# Mutating a minibinder against a Pseudonocardiaceae scramblase

The target is a scramblase from Pseudonocardiaceae, or possibly one domain of it: MDLFTAPTLFVEHPGGFRRALWRTTYDVSVYDEHDRALATVGERSGPGPLSLVRATGFSGHTPFDLRVALPDGREVLGIRKSFSVRHTRVFVTDPSGVSLGSLARQGPSDIVLADGTGTPLGRLGDLAPLRVGALATRDGRRVRRDVLRLHPDLGSPARQLAIAAALAWDIVHNRGTTKPSGSAWPAG

The starting minibinder has 63 residues: MSARITIFVIPAPSGGKVFAFFHSSRIDDEDIERAIERAREFSDLSPKELEEVRRELEELRDA

Predicted structure:
Amino acid sequence: MDLFTAPTLFVEHPGGFRRALWRTTYDVSVYDEHDRALATVGERSGPGPLSLVRATGFSGHTPFDLRVALPDGREVLGIRKSFSVRHTRVFVTDPSGVSLGSLARQGPSDIVLADGTGTPLGRLGDLAPLRVGALATRDGRRVRRDVLRLHPDLGSPARQLAIAAALAWDIVHNRGTTKPSGSAWPAG
Amino acid sequence: MSARITIFVIPAPSGGKVFAFFHSSRIDDEDIERAIERAREFSDLSPKELEEVRRELEELRDA
Repeated sequence: MDLFTAPTLFVEHPGGFRRALWRTTYDVSVYDEHDRALATVGERSGPGPLSLVRATGFSGHTPFDLRVALPDGREVLGIRKSFSVRHTRVFVTDPSGVSLGSLARQGPSDIVLADGTGTPLGRLGDLAPLRVGALATRDGRRVRRDVLRLHPDLGSPARQLAIAAALAWDIVHNRGTTKPSGSAWPAG
Repeated sequence: MSARITIFVIPAPSGGKVFAFFHSSRIDDEDIERAIERAREFSDLSPKELEEVRRELEELRDA
């Protein structure tokens, strides 16, 4: 199973004391349900001067340029967001830089998936927006784990867009690195 | 504990819909009922499609 064929993806964010280091950069790991590493998500370049802004509550407004890489280091997706104050649009590219589509926030809970020409492919919505704890253990360390379940009939490019949305969830929701989806950690 | 559940709704070439789910924890019966109630507000889901969503959430509960 690889990133694009696995029916289930564990999307894991750093937790505990590693959150302080993570607060200014984006760092996500992806596993299948058998604990096999499938991909990593990181910034293509470091944030540089953006790290000051990202240490604040304004982290979600900063630009991001993420690369999704396989365990061997090959990039398979690019995920980019420009600076935004209100309506976030996130662009997803293949390894050649060709647009696979975009994710555009339409309201507090609504995001539209569109192909590279801007044609709507579908949408996502929160069915249960309240969240209480989602902790797991990875190599003896606490991580926040979200689970993506993908129907086998979900094809390209919608499948890649759904994966990108899950991997960049906090960016799509304009939360940045300071308030990842783990704001519902048991301690606060 | 309640799970956060996000649904991706994508029209299929065959004319139906295909779903993906992004969630924070194990799903229980209360989560499913809450999700179905919210999904009715998602406006473009027919009663048959809502039944399919329920079935898929039940499979996630049991997995």

All structures and binding changes here are computed predictions, not laboratory observations.

## The binder's helices and loops

After Ser43→Trp, does predicted binding go down? Yes, steeply. The binder's loop serine has no lasting contact with the target, yet with tryptophan the complex cannot be modelled with confidence. The contacts do not explain why.

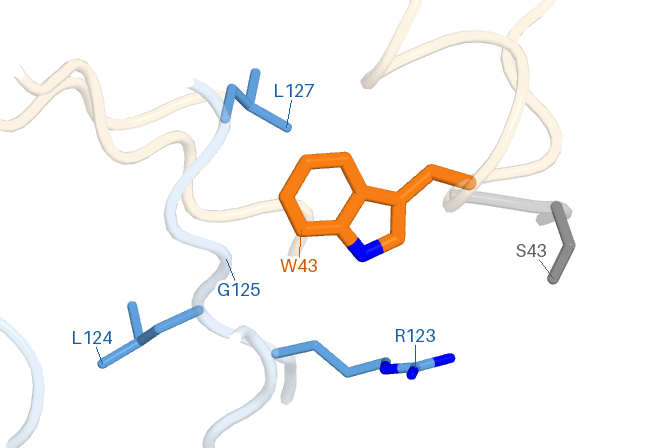
Ser43→Trp, with the old side chain in gray, the new one in orange, and target Arg123, Leu124, Gly125 and Leu127 in blue. Only one of the repeated predictions is pictured each time, with dashes for its possible hydrogen bonds; the discussion ignores those that don't recur across predictions.

Does Leu60→Glu tend to improve or spoil modelled binding? It spoils it badly. Leu60, in the binder's second helix, rests against target Arg149. Glutamate keeps that contact and adds a salt bridge, which perhaps cannot repay the cost of putting a charge where a hydrophobic side chain sat.

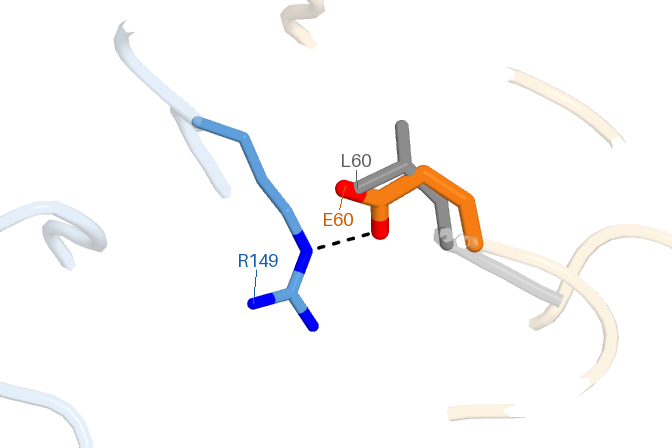
Leu60→Glu beside target Arg149.

Does Phe21→Met + Phe42→Lys impair predicted binding? Yes, severely. In the parent, the best design so far, Phe21 makes a backbone hydrogen bond with target Arg149, and Phe42 covers target Arg123, Leu124 and Gly125. Without these two rings the mutant has no reliable placement, and either mutation could be responsible.

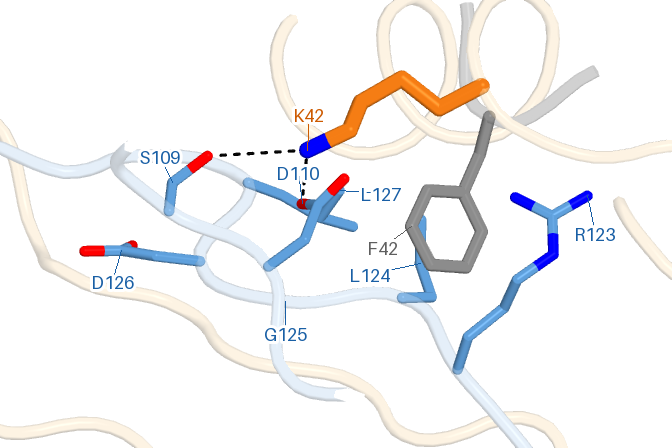
Phe42→Lys with target Ser109, Asp110 and Arg123 through Leu127.

With Met1→Gln, does computed binding fall? Yes, a long way. The binder's terminal methionine lies against target Val132, whereas the polar glutamine finds no steady partner. The binder shifts, and its Ile5 loses its packing on target Leu127 and its backbone bonds to Leu127 and Ala128, which may explain the size of the fall.

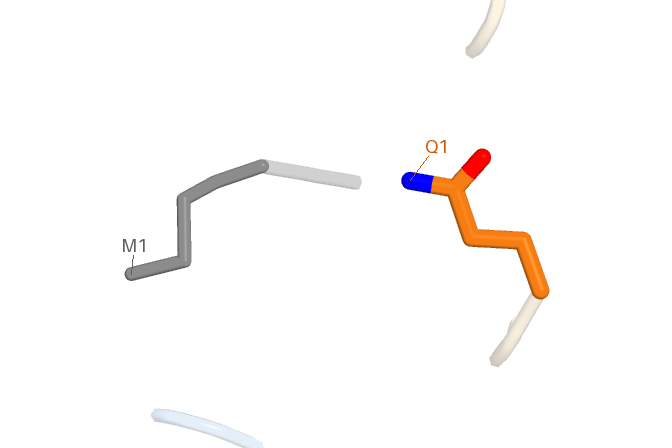
Met1→Gln, with the old binder laid onto the new pose and no target residue near enough to draw.

## The binder's strands and the surface around target Leu127

Is Phe22→Leu expected to help or harm binding? It helps, and this mutant becomes the parent. From the binder's second strand, leucine keeps phenylalanine's contacts with target Asp146, Leu148, Ala166 and Trp169, giving up Val147. Elsewhere, binder Ser24 gains contact with target Gly133, while binder Arg38 loses a hydrogen bond to target Asp126. A smaller aliphatic group may fit this largely hydrophobic patch more easily.

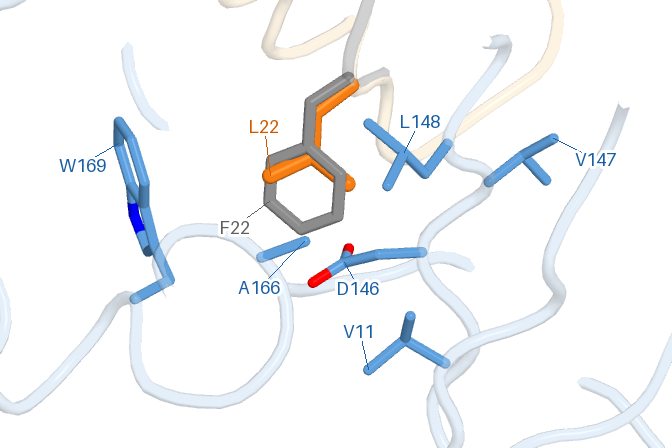
Phe22→Leu among target Asp146, Val147, Leu148, Ala166 and Trp169.

Does Ile5→Asn + Ala35→Val weaken modelled binding? Yes, greatly. Both parent residues touch target Leu127, Ile5 from the first strand and Ala35 from the first helix. The mutant yields no trustworthy complex, and added polarity at one site cannot be separated from added bulk at the other.

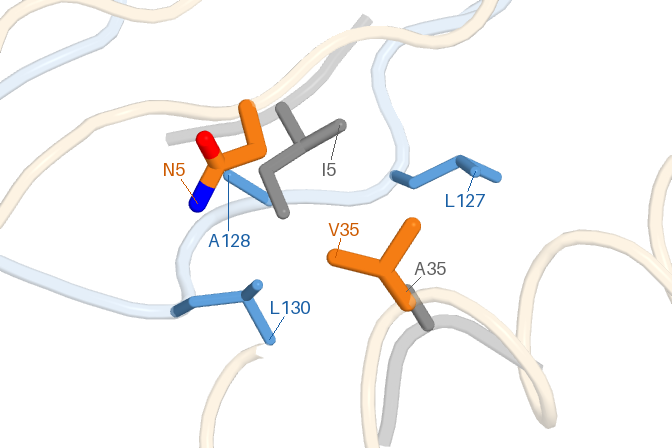
Ile5→Asn + Ala35→Val near target Leu127, Ala128 and Leu130.

After Thr6→Asn, does predicted binding drop? Yes, it drops. The binder's threonine touches target Leu124 and hydrogen-bonds to Asp126, while asparagine leans on target Trp169 instead. Despite gains elsewhere, including a salt bridge from binder Arg38 to target Asp126, binder Ile5 loses its hold on target Leu127. Threonine's preference for strands may help keep this edge aligned.

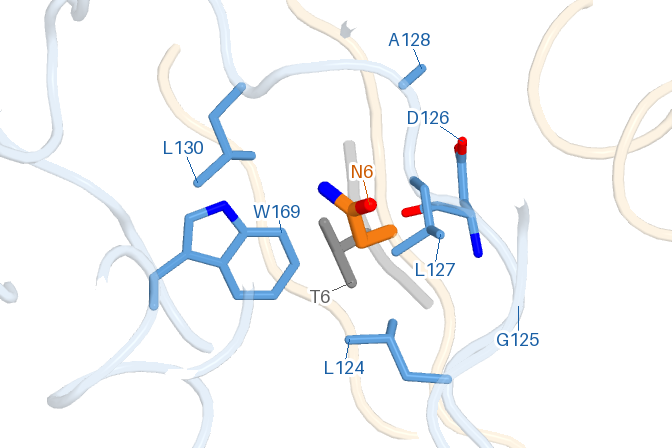
Thr6→Asn with target Leu124, Asp126, Leu127 and Trp169.

Would Ile7→Glu improve or spoil computed binding? It spoils it drastically. Binder Ile7 pairs its backbone with target Gly125 and sets its side chain against Leu127. With glutamate no convincing pose emerges, plausibly because a charge is costly to bury against leucine.

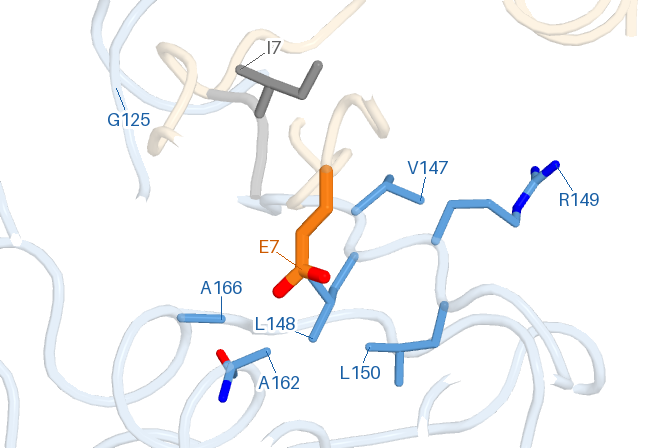
Ile7→Glu laid onto the earlier design's pose, with target Gly125, Val147, Leu148 and Arg149.

Does Ile5→Gln + Leu60→Tyr impair predicted binding? Yes, heavily. The parent's Ile5 meets target Leu127 and Ala128, and its Leu60 meets target Arg149, but the mutant cannot be placed confidently. Both polar replacements of Ile5 thus fare poorly, though neither is tested alone.

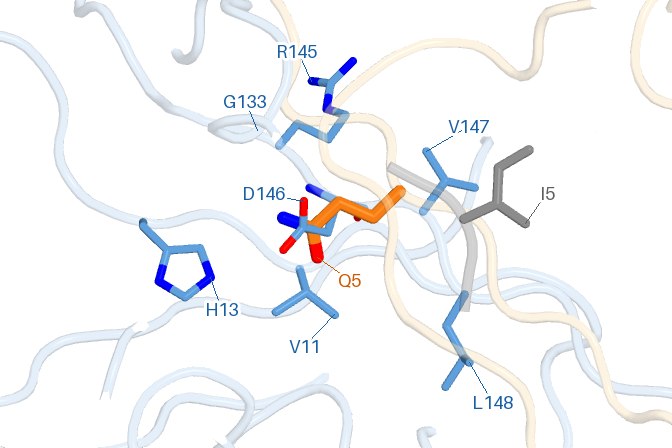
Ile5→Gln laid onto the earlier design's pose, with target Gly133 and Arg145 through Leu148.

With Ala35→Ile, does modelled binding go down? Yes, sharply. Isoleucine touches target Leu127 just as alanine does, but binder Ile5 loses its own packing there. The larger helix residue probably crowds a shared surface.

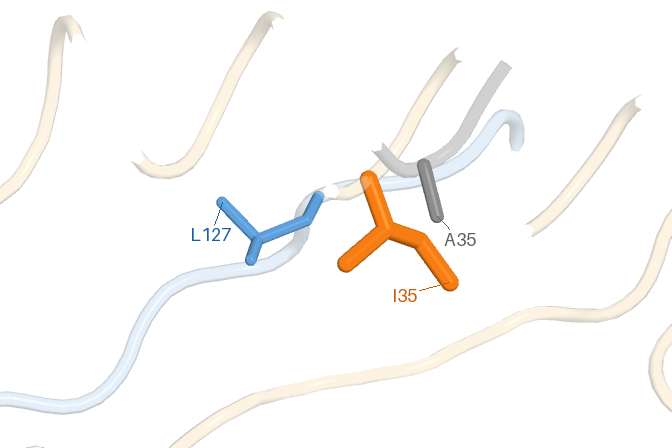
Ala35→Ile beside target Leu127.

Is Ile7→Val + Asp44→Ser predicted to help or hurt binding? It hurts a great deal. Valine preserves the contacts with target Gly125 and Leu127, the loop serine gives up only a glancing touch on target Arg123, and binder Leu22 loses target Asp146. Such small changes leave the large loss unexplained.

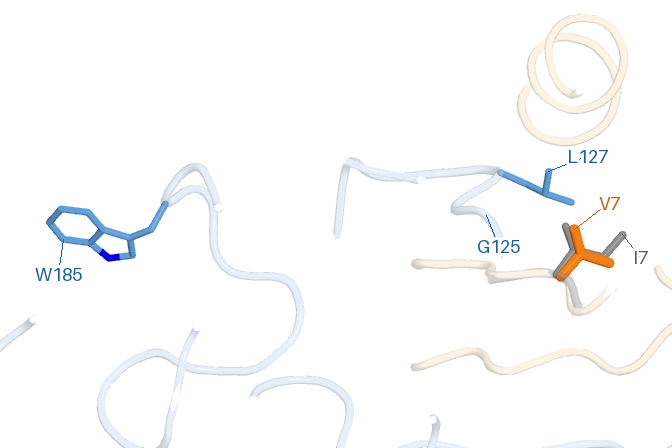
Ile7→Val with target Gly125, Leu127 and Trp185.

## The flanking helices and the strands between them

Does Phe42→Trp + Leu60→Ile impair computed binding? No, it improves it, and both mutations pass into the parent. Binder Phe42 by now has no stable target contact. Tryptophan spreads across target Arg123, Leu124 and Gly125, hydrogen-bonds to the backbone of Ser109, and bonds to Arg123 through its own backbone. Ile60 keeps leucine's contact with target Arg149, which binder His23 now also touches and hydrogen-bonds, and binder Ala39 reaches target Leu127. The broad indole with its NH donor is a tempting explanation, but the credit belongs to the pair.

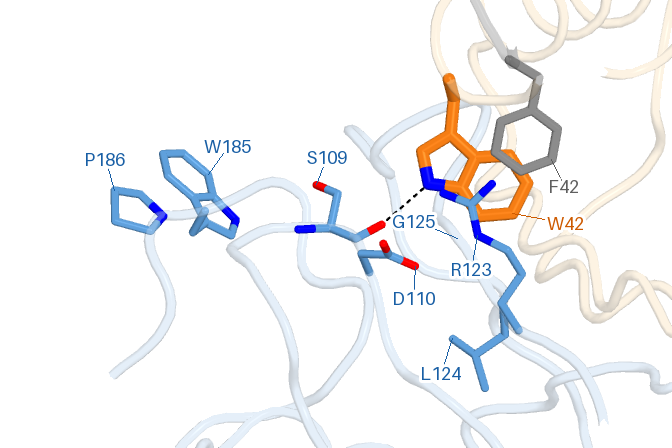
Phe42→Trp with target Ser109, Arg123, Leu124 and Gly125.

After Arg34→Leu, does predicted binding decline? No, it stays about level, and the parent is kept. This first-helix arginine only grazes target Leu127, and leucine only grazes Leu127 and Ala128, so the position seems peripheral.

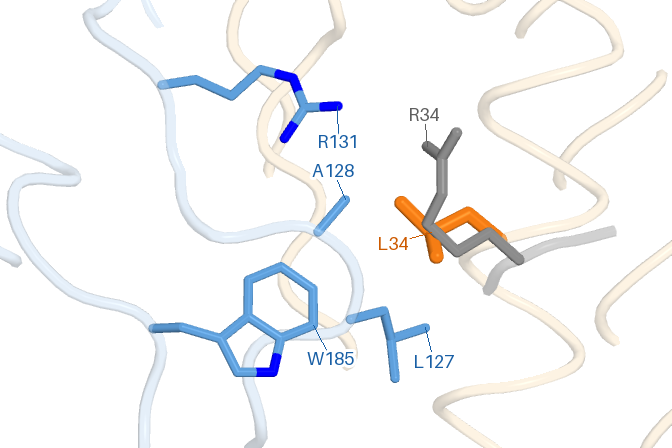
Arg34→Leu near target Leu127, Ala128, Arg131 and Trp185.

Does Met1→Arg + Phe8→Leu tend to improve or spoil modelled binding? It tends to spoil it. Either residue at binder position 1 merely brushes target Val132. At position 8, leucine keeps target Leu124 and Ala162 but trades Ala165 for Leu113, while binder Leu22 loses target Asp146. The ring may fill this hollow better, though the new arginine could also matter.

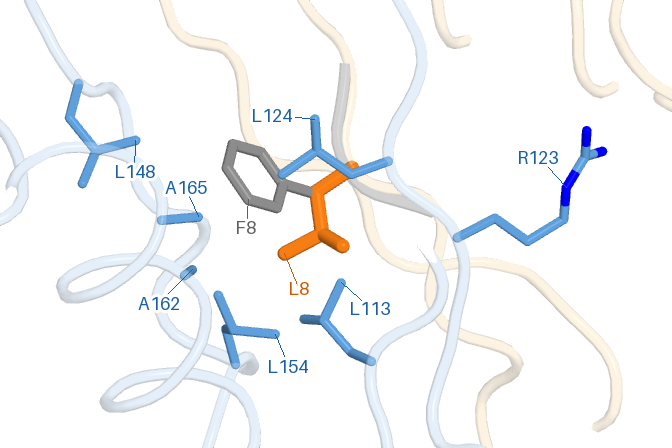
Phe8→Leu among target Leu113, Leu124, Ala162 and Ala165.

Is Ile10→Trp expected to impair binding? Yes, it is. The first-strand isoleucine sits against target Leu154 and Ala158. Tryptophan keeps both and adds target Leu113, Leu121 and Gly122, and binder Arg38 regains its bond to the backbone of target Asp126. The contacts alone do not explain the loss, although the bulky ring may fit with some strain.

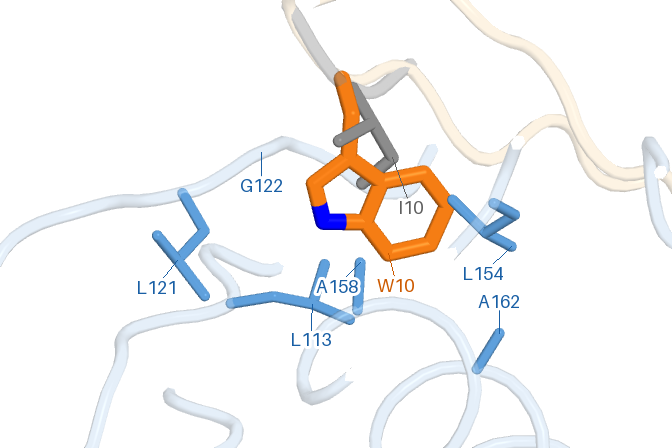
Ile10→Trp with target Leu113, Leu121, Gly122, Leu154 and Ala158.

With Phe21→Met + Ile60→Phe, does computed binding fall? Yes, very far. Methionine retains the backbone bond to target Arg149, but phenylalanine at 60 scarcely reaches the arginine that isoleucine packs against, and the binder shifts. Either mutation might disturb how the binder's second helix and strand sit together.

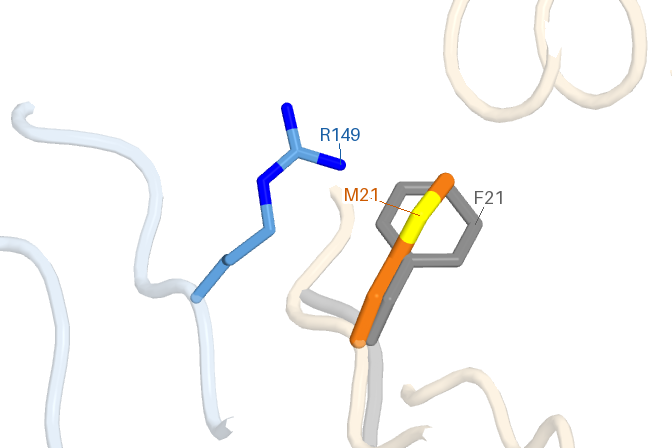
Phe21→Met beside target Arg149.

Does Trp42→Tyr improve or spoil predicted binding? It seems to do neither, so tryptophan stays. Tyrosine still covers target Arg123 and Gly125, swaps Leu124 for Leu127, and hydrogen-bonds to the backbone of Asp126 in place of tryptophan's bonds. Binder Val9 and Asp44 gain packing and a salt bridge, respectively, with target Arg123, while binder Ala39 loses target Leu127. Either ring bearing a hydrogen-bond donor appears to serve.

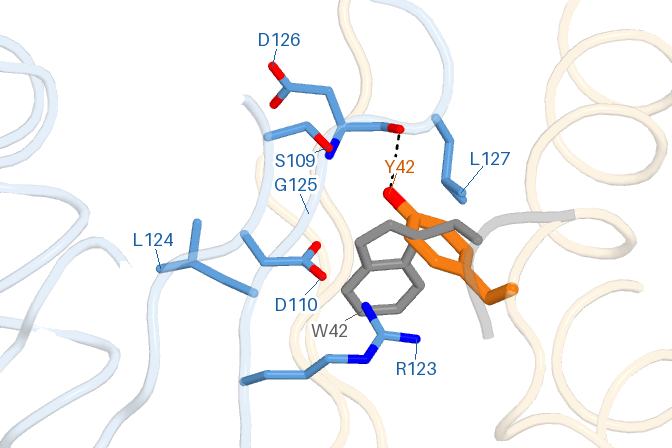
Trp42→Tyr with target Ser109 and Arg123 through Leu127.

## The whole interface

The best design carries Phe22→Leu + Phe42→Trp + Leu60→Ile and is predicted to bind far better than the start: MSARITIFVIPAPSGGKVFAFLHSSRIDDEDIERAIERAREWSDLSPKELEEVRRELEEIRDA

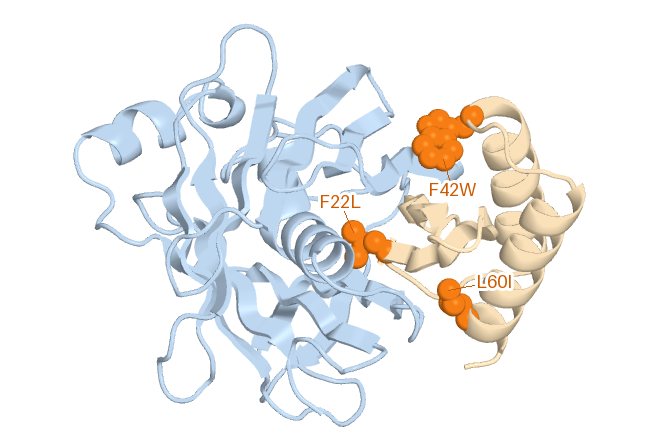
The final complex, with the target in pale blue, the binder in pale orange, and the side chains that differ from the start as orange spheres.

What, then, does this target want? The predictions favor two binder strands that pair backbones with it: residues 5, 7 and 9 along target Arg123 to Ala128, and residues 21 and 23 with target Arg149 and Val147. Their preferred side chains are mostly hydrophobic, with isoleucines at 5 and 7 against target Leu127, and Phe8, Ile10 and Leu22 facing the target's helix. Threonine at 6 supplies both packing and a hydrogen bond.

On the binder's helices, the predictions favor a small alanine at 35, and tryptophan or tyrosine at 42 together with isoleucine at 60. They disfavor glutamate at 7 or 60, glutamine at 1, asparagine at 6, isoleucine at 35 and tryptophan at 10 or 43. Polar residues at 5 and methionine at 21 are suspect too, though only from paired mutations. An extra salt bridge or a wider contact surface is not enough by itself to improve predicted binding.